Student: The target is an SCP2 domain-containing protein from leotiomyceta: MAAAQAKRIQANCKIIWGADCDYNLEIETDDHVNYTCHVQKDFGDSYGPPLTMTSLCRTSEVAWAELDRMLGLWATQVKRGTPMTKDERLEIFGGPRGEHKKLLNTFMEYEERMGAKPT

The starting nanobody is: QVQLQESGGGLVQPGGSLRLSCAASGFDFSLYGMSWVRQAPGEGREWVSYINPATGFAYYARSVKGRFTIARDNVKNTLYLLMDSLKSDDTAVYYCARYDDGGFSPNPTFHWGQGTQVTVSS

Computed backbone of the complex, before any changes:
Amino acid sequence: MAAAQAKRIQANCKIIWGADCDYNLEIETDDHVNYTCHVQKDFGDSYGPPLTMTSLCRTSEVAWAELDRMLGLWATQVKRGTPMTKDERLEIFGGPRGEHKKLLNTFMEYEERMGAKPT
Amino acid sequence: QVQLQESGGGLVQPGGSLRLSCAASGFDFSLYGMSWVRQAPGEGREWVSYINPATGFAYYARSVKGRFTIARDNVKNTLYLLMDSLKSDDTAVYYCARYDDGGFSPNPTFHWGQGTQVTVSS
Repeated sequence: MAAAQAKRIQANCKIIWGADCDYNLEIETDDHVNYTCHVQKDFGDSYGPPLTMTSLCRTSEVAWAELDRMLGLWATQVKRGTPMTKDERLEIFGGPRGEHKKLLNTFMEYEERMGAKPT
Repeated sequence: QVQLQESGGGLVQPGGSLRLSCAASGFDFSLYGMSWVRQAPGEGREWVSYINPATGFAYYARSVKGRFTIARDNVKNTLYLLMDSLKSDDTAVYYCARYDDGGFSPNPTFHWGQGTQVTVSS
């Protein structure tokens, strides 16, 4: 991952989840077939649970680019100060090819049916 | 109402194995990301493992990678943690945790189980 990309991702994490800590950025693979990146709060001696992750990507470069894309859009939405719309949620979290949109739509419909507050 | 009940903890010798379970009810288990988190005496909570509801991909803390396996069974609404090659440093209360927003909001909140004690000593 390029140094400029790493700096941008870290800055966007601080916009989304707060500037009072650093964020651990990890990449995982299953036998070099799929790659996924995730973000955690860095508590020094330990990490928190993953805050977000990419869908499965073909290469490590695509996975880092997807994380960068997601967090860039998310940070921009956070800076606007308005509630995230359904369309924004689908664009940010739906995956680079939209492969998560069906599950996410199902989850949002379930949330509405159960009376949960929009997030 | 959301309920998470951990079980399967106990006393085990170093090098031993345990299987933890977390029985879930009161929500559609298949829609939620789930984690295991542990807390040793006098320590903060430490994330152990996460499983993605969409992909089934599993993530592990470096301290447990290669020794622990997270799994979910959406038919039984149960989360598992298979722990091998246990060490004294693994001694902790283990909690299952549900991401209340599915993992899609700033500052996600969690629903926690009551925990199950794992003790690794000779």

Tutor: All structures and binding effects here are computed predictions, not experimental results.

Student: What happens with binder Ala54 to Phe and Ser105 to Gly?

Tutor: The modelled interface improves, making this the running best. In CDR2, Ala54 only grazes target His100 and Leu103, whereas Phe54 rests against Leu103, a plausible hydrophobic match. In CDR3, Gly105 makes little contact, but nearby Asp101 gains a backbone hydrogen bond to target Arg89. Either change could be responsible.

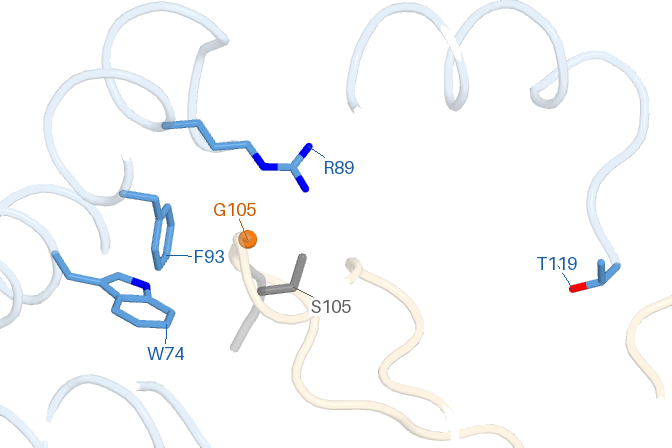
Ser105 to Gly near target Trp74, Arg89, Phe93 and Thr119, with the old side chain gray, the new orange and target residues blue. Throughout, dashed lines are the polar contacts of just the one model drawn; only those that persist from model to model count as bonds in the text.

Student: And Asp28 to Tyr, Tyr59 to His and Gly102 to Leu?

Tutor: This mutant is predicted to weaken binding. In CDR1, position 28 trades its backbone hydrogen bond and packing with target Tyr110 for contact with Met114. His59 hydrogen-bonds to target Glu28 but gives up tyrosine's bond to Thr36 and contact with His38. Leu102 hardly reaches the target.

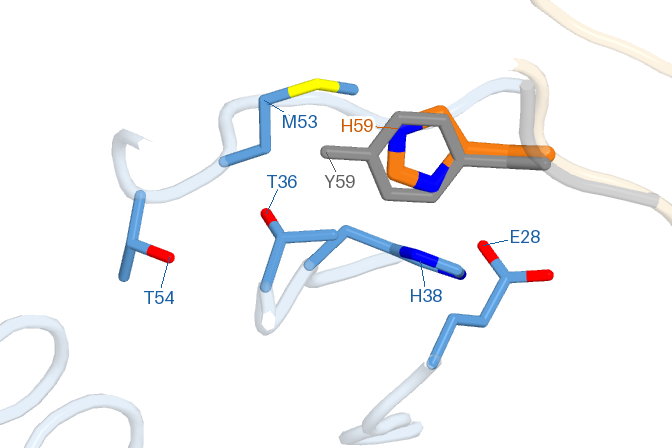
Tyr59 to His, with target Glu28, Thr36, His38 and Met53.

Student: What about Phe54 to His, Phe104 to Val and Gly105 to Leu?

Tutor: The modelled interface deteriorates sharply. His54 still meets target Leu103, and Leu105 reaches target Arg89. However, Val104 loses phenylalanine's contact with target Leu104, and the backbone hydrogen bonds from binder positions 101 and 104 to Arg89 disappear. CDR3 may sit poorly with its bulk redistributed.

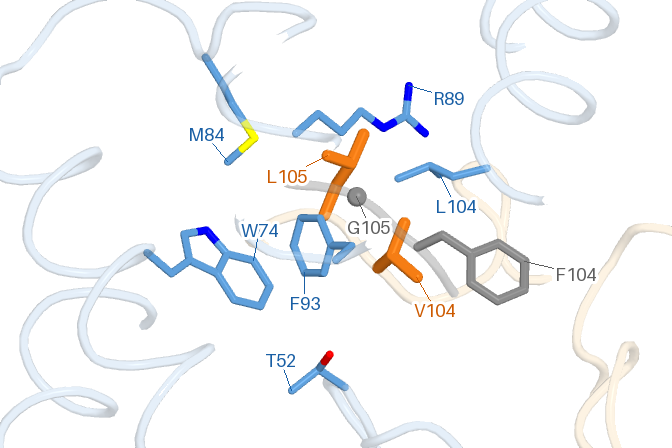
Phe104 to Val and Gly105 to Leu, with target Arg89, Phe93 and Leu104.

Student: How do Tyr50 to Ser and Asn52 to Asp fare?

Tutor: The pair is predicted to be advantageous and joins the running best. In CDR2, Ser50 keeps contact with target Pro50 but releases Met53. Asp52 brushes that methionine, where asparagine has no steady contact. These contacts do not explain the gain.

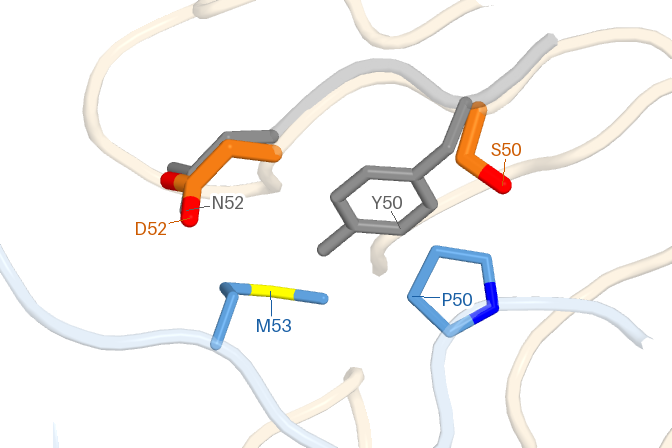
Tyr50 to Ser and Asn52 to Asp, with target Pro50 and Met53.

Student: Gly33 to Phe, Phe104 to Tyr and Phe110 to Trp?

Tutor: They are predicted to be tolerated, without gain, so the running best stays. Phe33 adds contact with target Met53, Tyr104 exchanges target Phe93 for Phe107, and Trp110 lies against target Pro49 just as phenylalanine does.

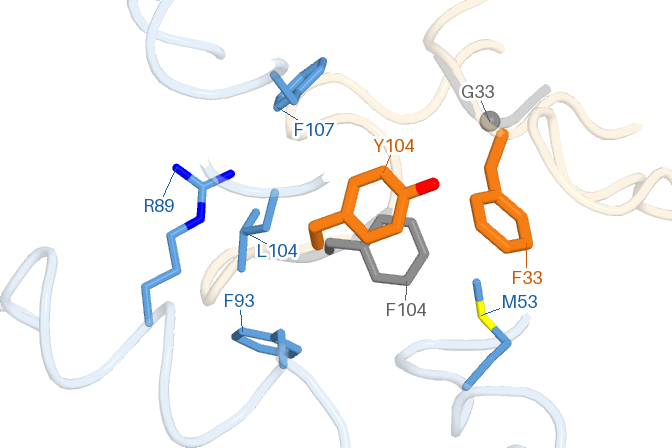
Phe104 to Tyr and Gly33 to Phe, with target Met53, Phe93 and Phe107.

Student: What do Asp28 to Val and Tyr99 to Met do?

Tutor: They are predicted to impair binding severely. Val28 preserves the contacts with target Tyr110. In CDR3, Met99 lacks tyrosine's hydroxyl and loses the hydrogen bond to the backbone of target Pro50, making it the likelier cause.

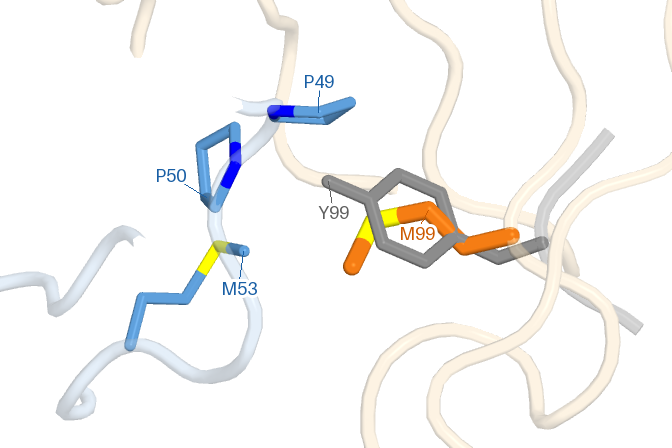
Tyr99 to Met, with target Pro49, Pro50 and Met53.

Student: And Leu31 to Val, Asp52 to Tyr and Pro106 to Trp?

Tutor: Together they are predicted to be very damaging. Tyr52 meets target Met53, and Trp106 leaves target Met84 while reaching Phe93, Leu104 and Phe107. But the shorter Val31 loses target Tyr110, some framework contacts vanish, and Tyr59 loses its bond to target Thr36. The added bulk may shift the whole binder.

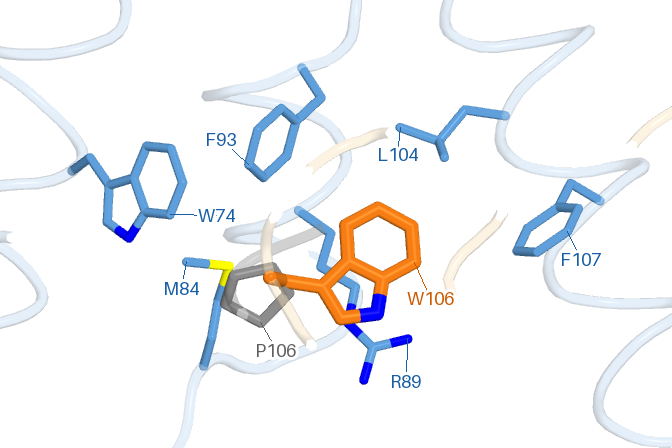
Pro106 to Trp, with target Met84, Arg89, Phe93, Leu104 and Phe107.

Student: What about Asp28 to Pro with Gly33 to Phe?

Tutor: The modelled interface deteriorates. Phe33 again reaches target Met53. Pro28 still touches target Tyr110, but the backbone hydrogen bond is gone, consistent with proline lacking an amide hydrogen. Binder Leu31 also loses that tyrosine.

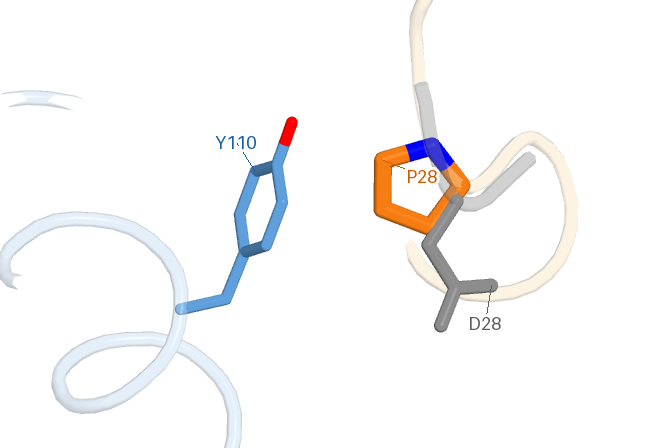
Asp28 to Pro, with target Tyr110.

Student: Asp28 to Val, Tyr32 to Leu and Pro106 to Val?

Tutor: This mutant is predicted to weaken binding greatly. It removes the Tyr32 ring from target Phe107 and Tyr110, and the rigid Pro106 from target Met84 and Arg89. The binder cannot be placed reliably, so its new contacts are unknown.

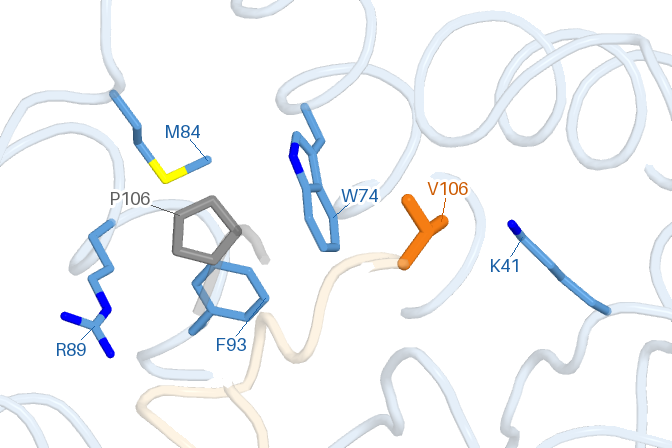
Pro106 to Val, overlaid on the earlier design's pose, with target Met84 and Arg89.

Student: How about Tyr99 to Met, Asp100 to Glu and Phe110 to His?

Tutor: These CDR3 changes are predicted to be highly damaging. In the running best, Tyr99 bonds to target Pro50, Phe110 rests on target Pro49, and Asp100 makes only glancing contact. No dependable arrangement emerges for the mutant, leaving the cause uncertain.

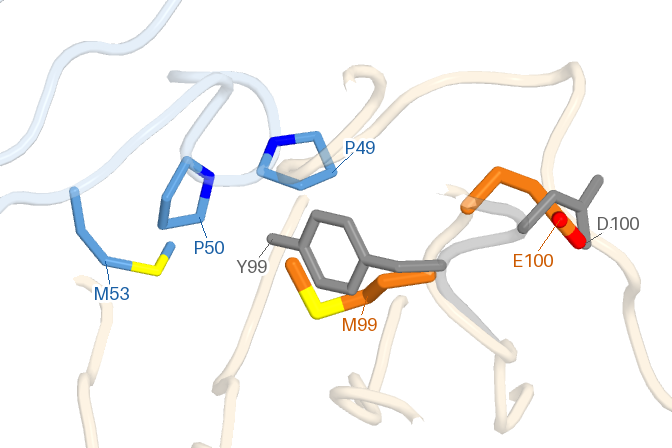
Tyr99 to Met and Asp100 to Glu, overlaid on the earlier design's pose, with target Pro49, Pro50 and Met53.

Student: And Asp28 to Pro, Ser50 to Tyr and Phe104 to Tyr?

Tutor: Predicted binding is about unchanged, and the running best stands. Pro28 again forfeits the hydrogen bond to target Tyr110. Position 50 swaps target Pro50 for Met53, and position 104 swaps target Leu104 for His100, so losses and gains may cancel.

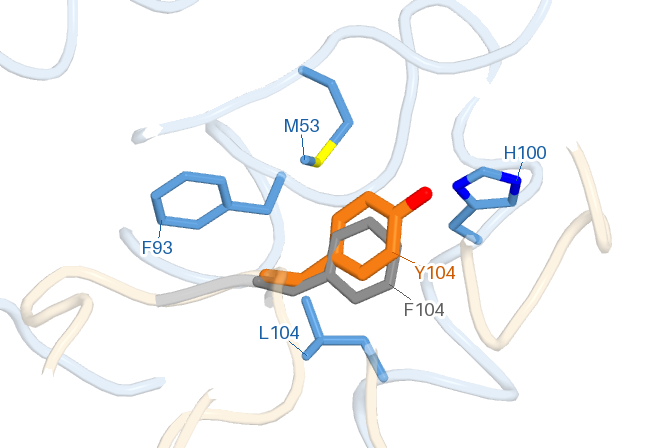
Phe104 to Tyr, with target Met53, Phe93, His100 and Leu104.

Student: What follows from Phe54 to Asp, Tyr99 to Arg and Gly105 to Ser?

Tutor: The modelled interface deteriorates badly. Asp54 gains a hydrogen bond to target His100, Arg99 keeps the bond to target Pro50, and Ser105 makes scant contact. However, binder Asp101 and Pro106 lose their hold on target Arg89. Placing charges beside nonpolar residues, or losing glycine's flexibility, may be costly.

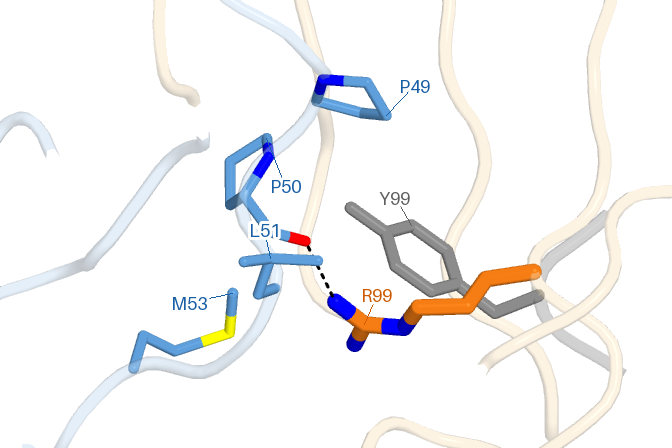
Tyr99 to Arg, with target Pro49, Pro50, Leu51 and Met53.

Student: What about Asp28 to Pro, Tyr32 to Thr and Phe104 to Tyr?

Tutor: This mutant is predicted to strengthen binding and becomes the running best. The small Thr32 largely withdraws from target Phe107 and Tyr110, while Pro28 lies against both. Binder Gly26 now supplies the backbone hydrogen bond to Tyr110, and Leu31 shifts onto target Leu103 and Thr106. Tyr104 trades target Leu104 for Met53. Since the other Pro28 mutants bring no gain, Thr32 may let CDR1 resettle along this helix, though no mutant isolates it.

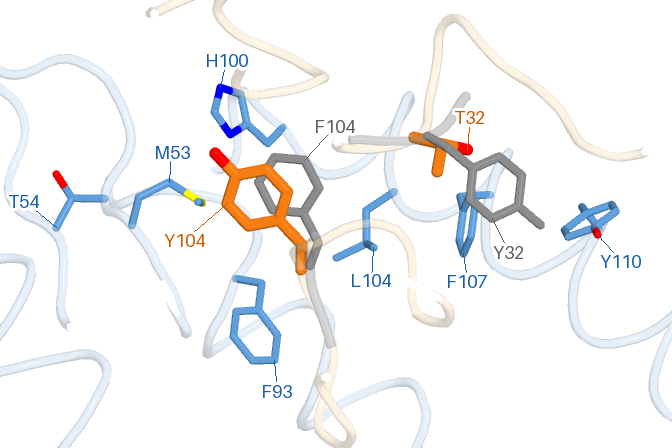
Phe104 to Tyr and Tyr32 to Thr, with target Met53, Phe93, Phe107 and Tyr110.

Student: Tyr59 to Leu and Tyr99 to Met?

Tutor: The pair is predicted to impair binding. Leu59 reaches target Pro50 and Met53 but loses Thr36, and Met99 merely skims target Pro50. Each change removes a hydroxyl and a hydrogen bond, which nonpolar contact apparently cannot replace.

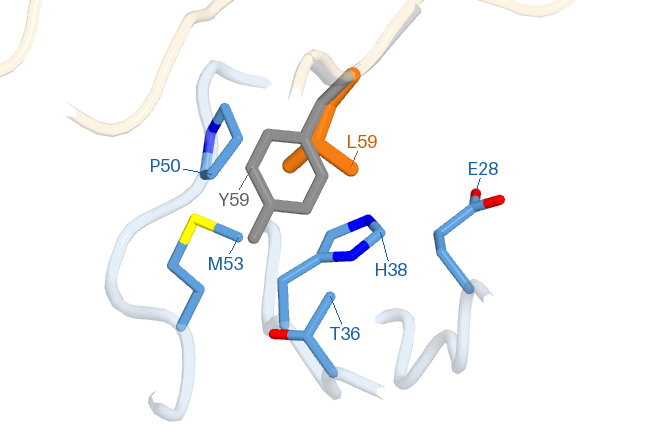
Tyr59 to Leu, with target Thr36, His38, Pro50 and Met53.

Student: And Gly102 to Glu with Tyr104 to Asn?

Tutor: They are predicted to weaken binding drastically. Asn104 lacks the ring that meets target Met53 and Phe93, while Glu102 adds charge where glycine grazes target Phe107. Either could matter, but the mutant has no trustworthy placement to judge from.

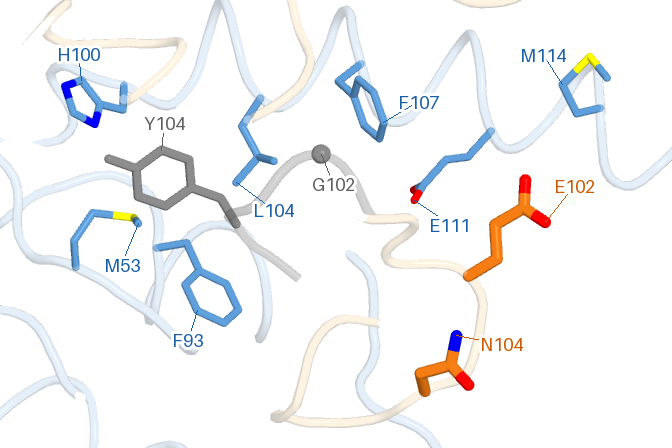
Tyr104 to Asn and Gly102 to Glu, overlaid on the earlier design's pose, with target Met53, Phe93 and Phe107.

Student: Which design is best overall?

Tutor: The one combining Asp28 to Pro, Tyr32 to Thr, Tyr50 to Ser, Asn52 to Asp, Ala54 to Phe, Phe104 to Tyr and Ser105 to Gly. Its interface is confidently modelled, and it is predicted to bind far better than the start.

Its sequence is: QVQLQESGGGLVQPGGSLRLSCAASGFPFSLTGMSWVRQAPGEGREWVSSIDPFTGFAYYARSVKGRFTIARDNVKNTLYLLMDSLKSDDTAVYYCARYDDGGYGPNPTFHWGQGTQVTVSS

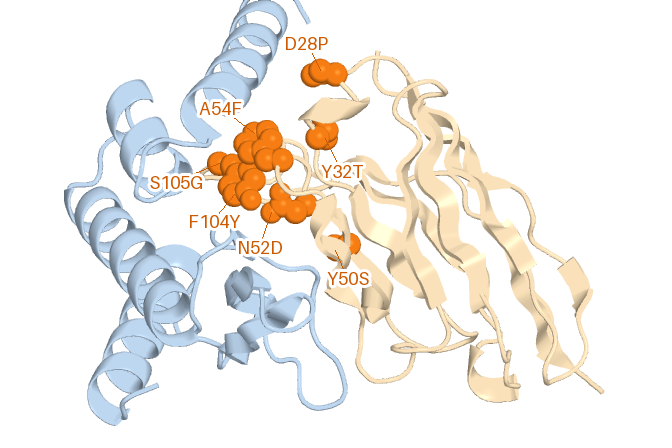
The final complex, with the target pale blue, the binder pale orange and side chains differing from the start as orange spheres.

Student: So what does this target want from a binder?

Tutor: The predictions favor aromatic rings on its nonpolar patches: Phe54 on target Leu103, Tyr or Phe at 104 near target Phe93, and Trp47 and Phe110 on target Pro49. They favor tyrosines at 59 and 99, hydrogen-bonded to target Thr36 and the Pro50 backbone, while Phe57 and Lys65 engage target Glu28.

They also favor Pro28 and Leu31 along the target's Phe107 helix, accompanied by a small residue at 32, and a CDR3 that keeps Gly105, Pro106 and its backbone bonds to target Arg89. They disfavor combinations that strip the rings from 59, 99 or 104, or enlarge 102, 105 or 106, even when new contacts appear.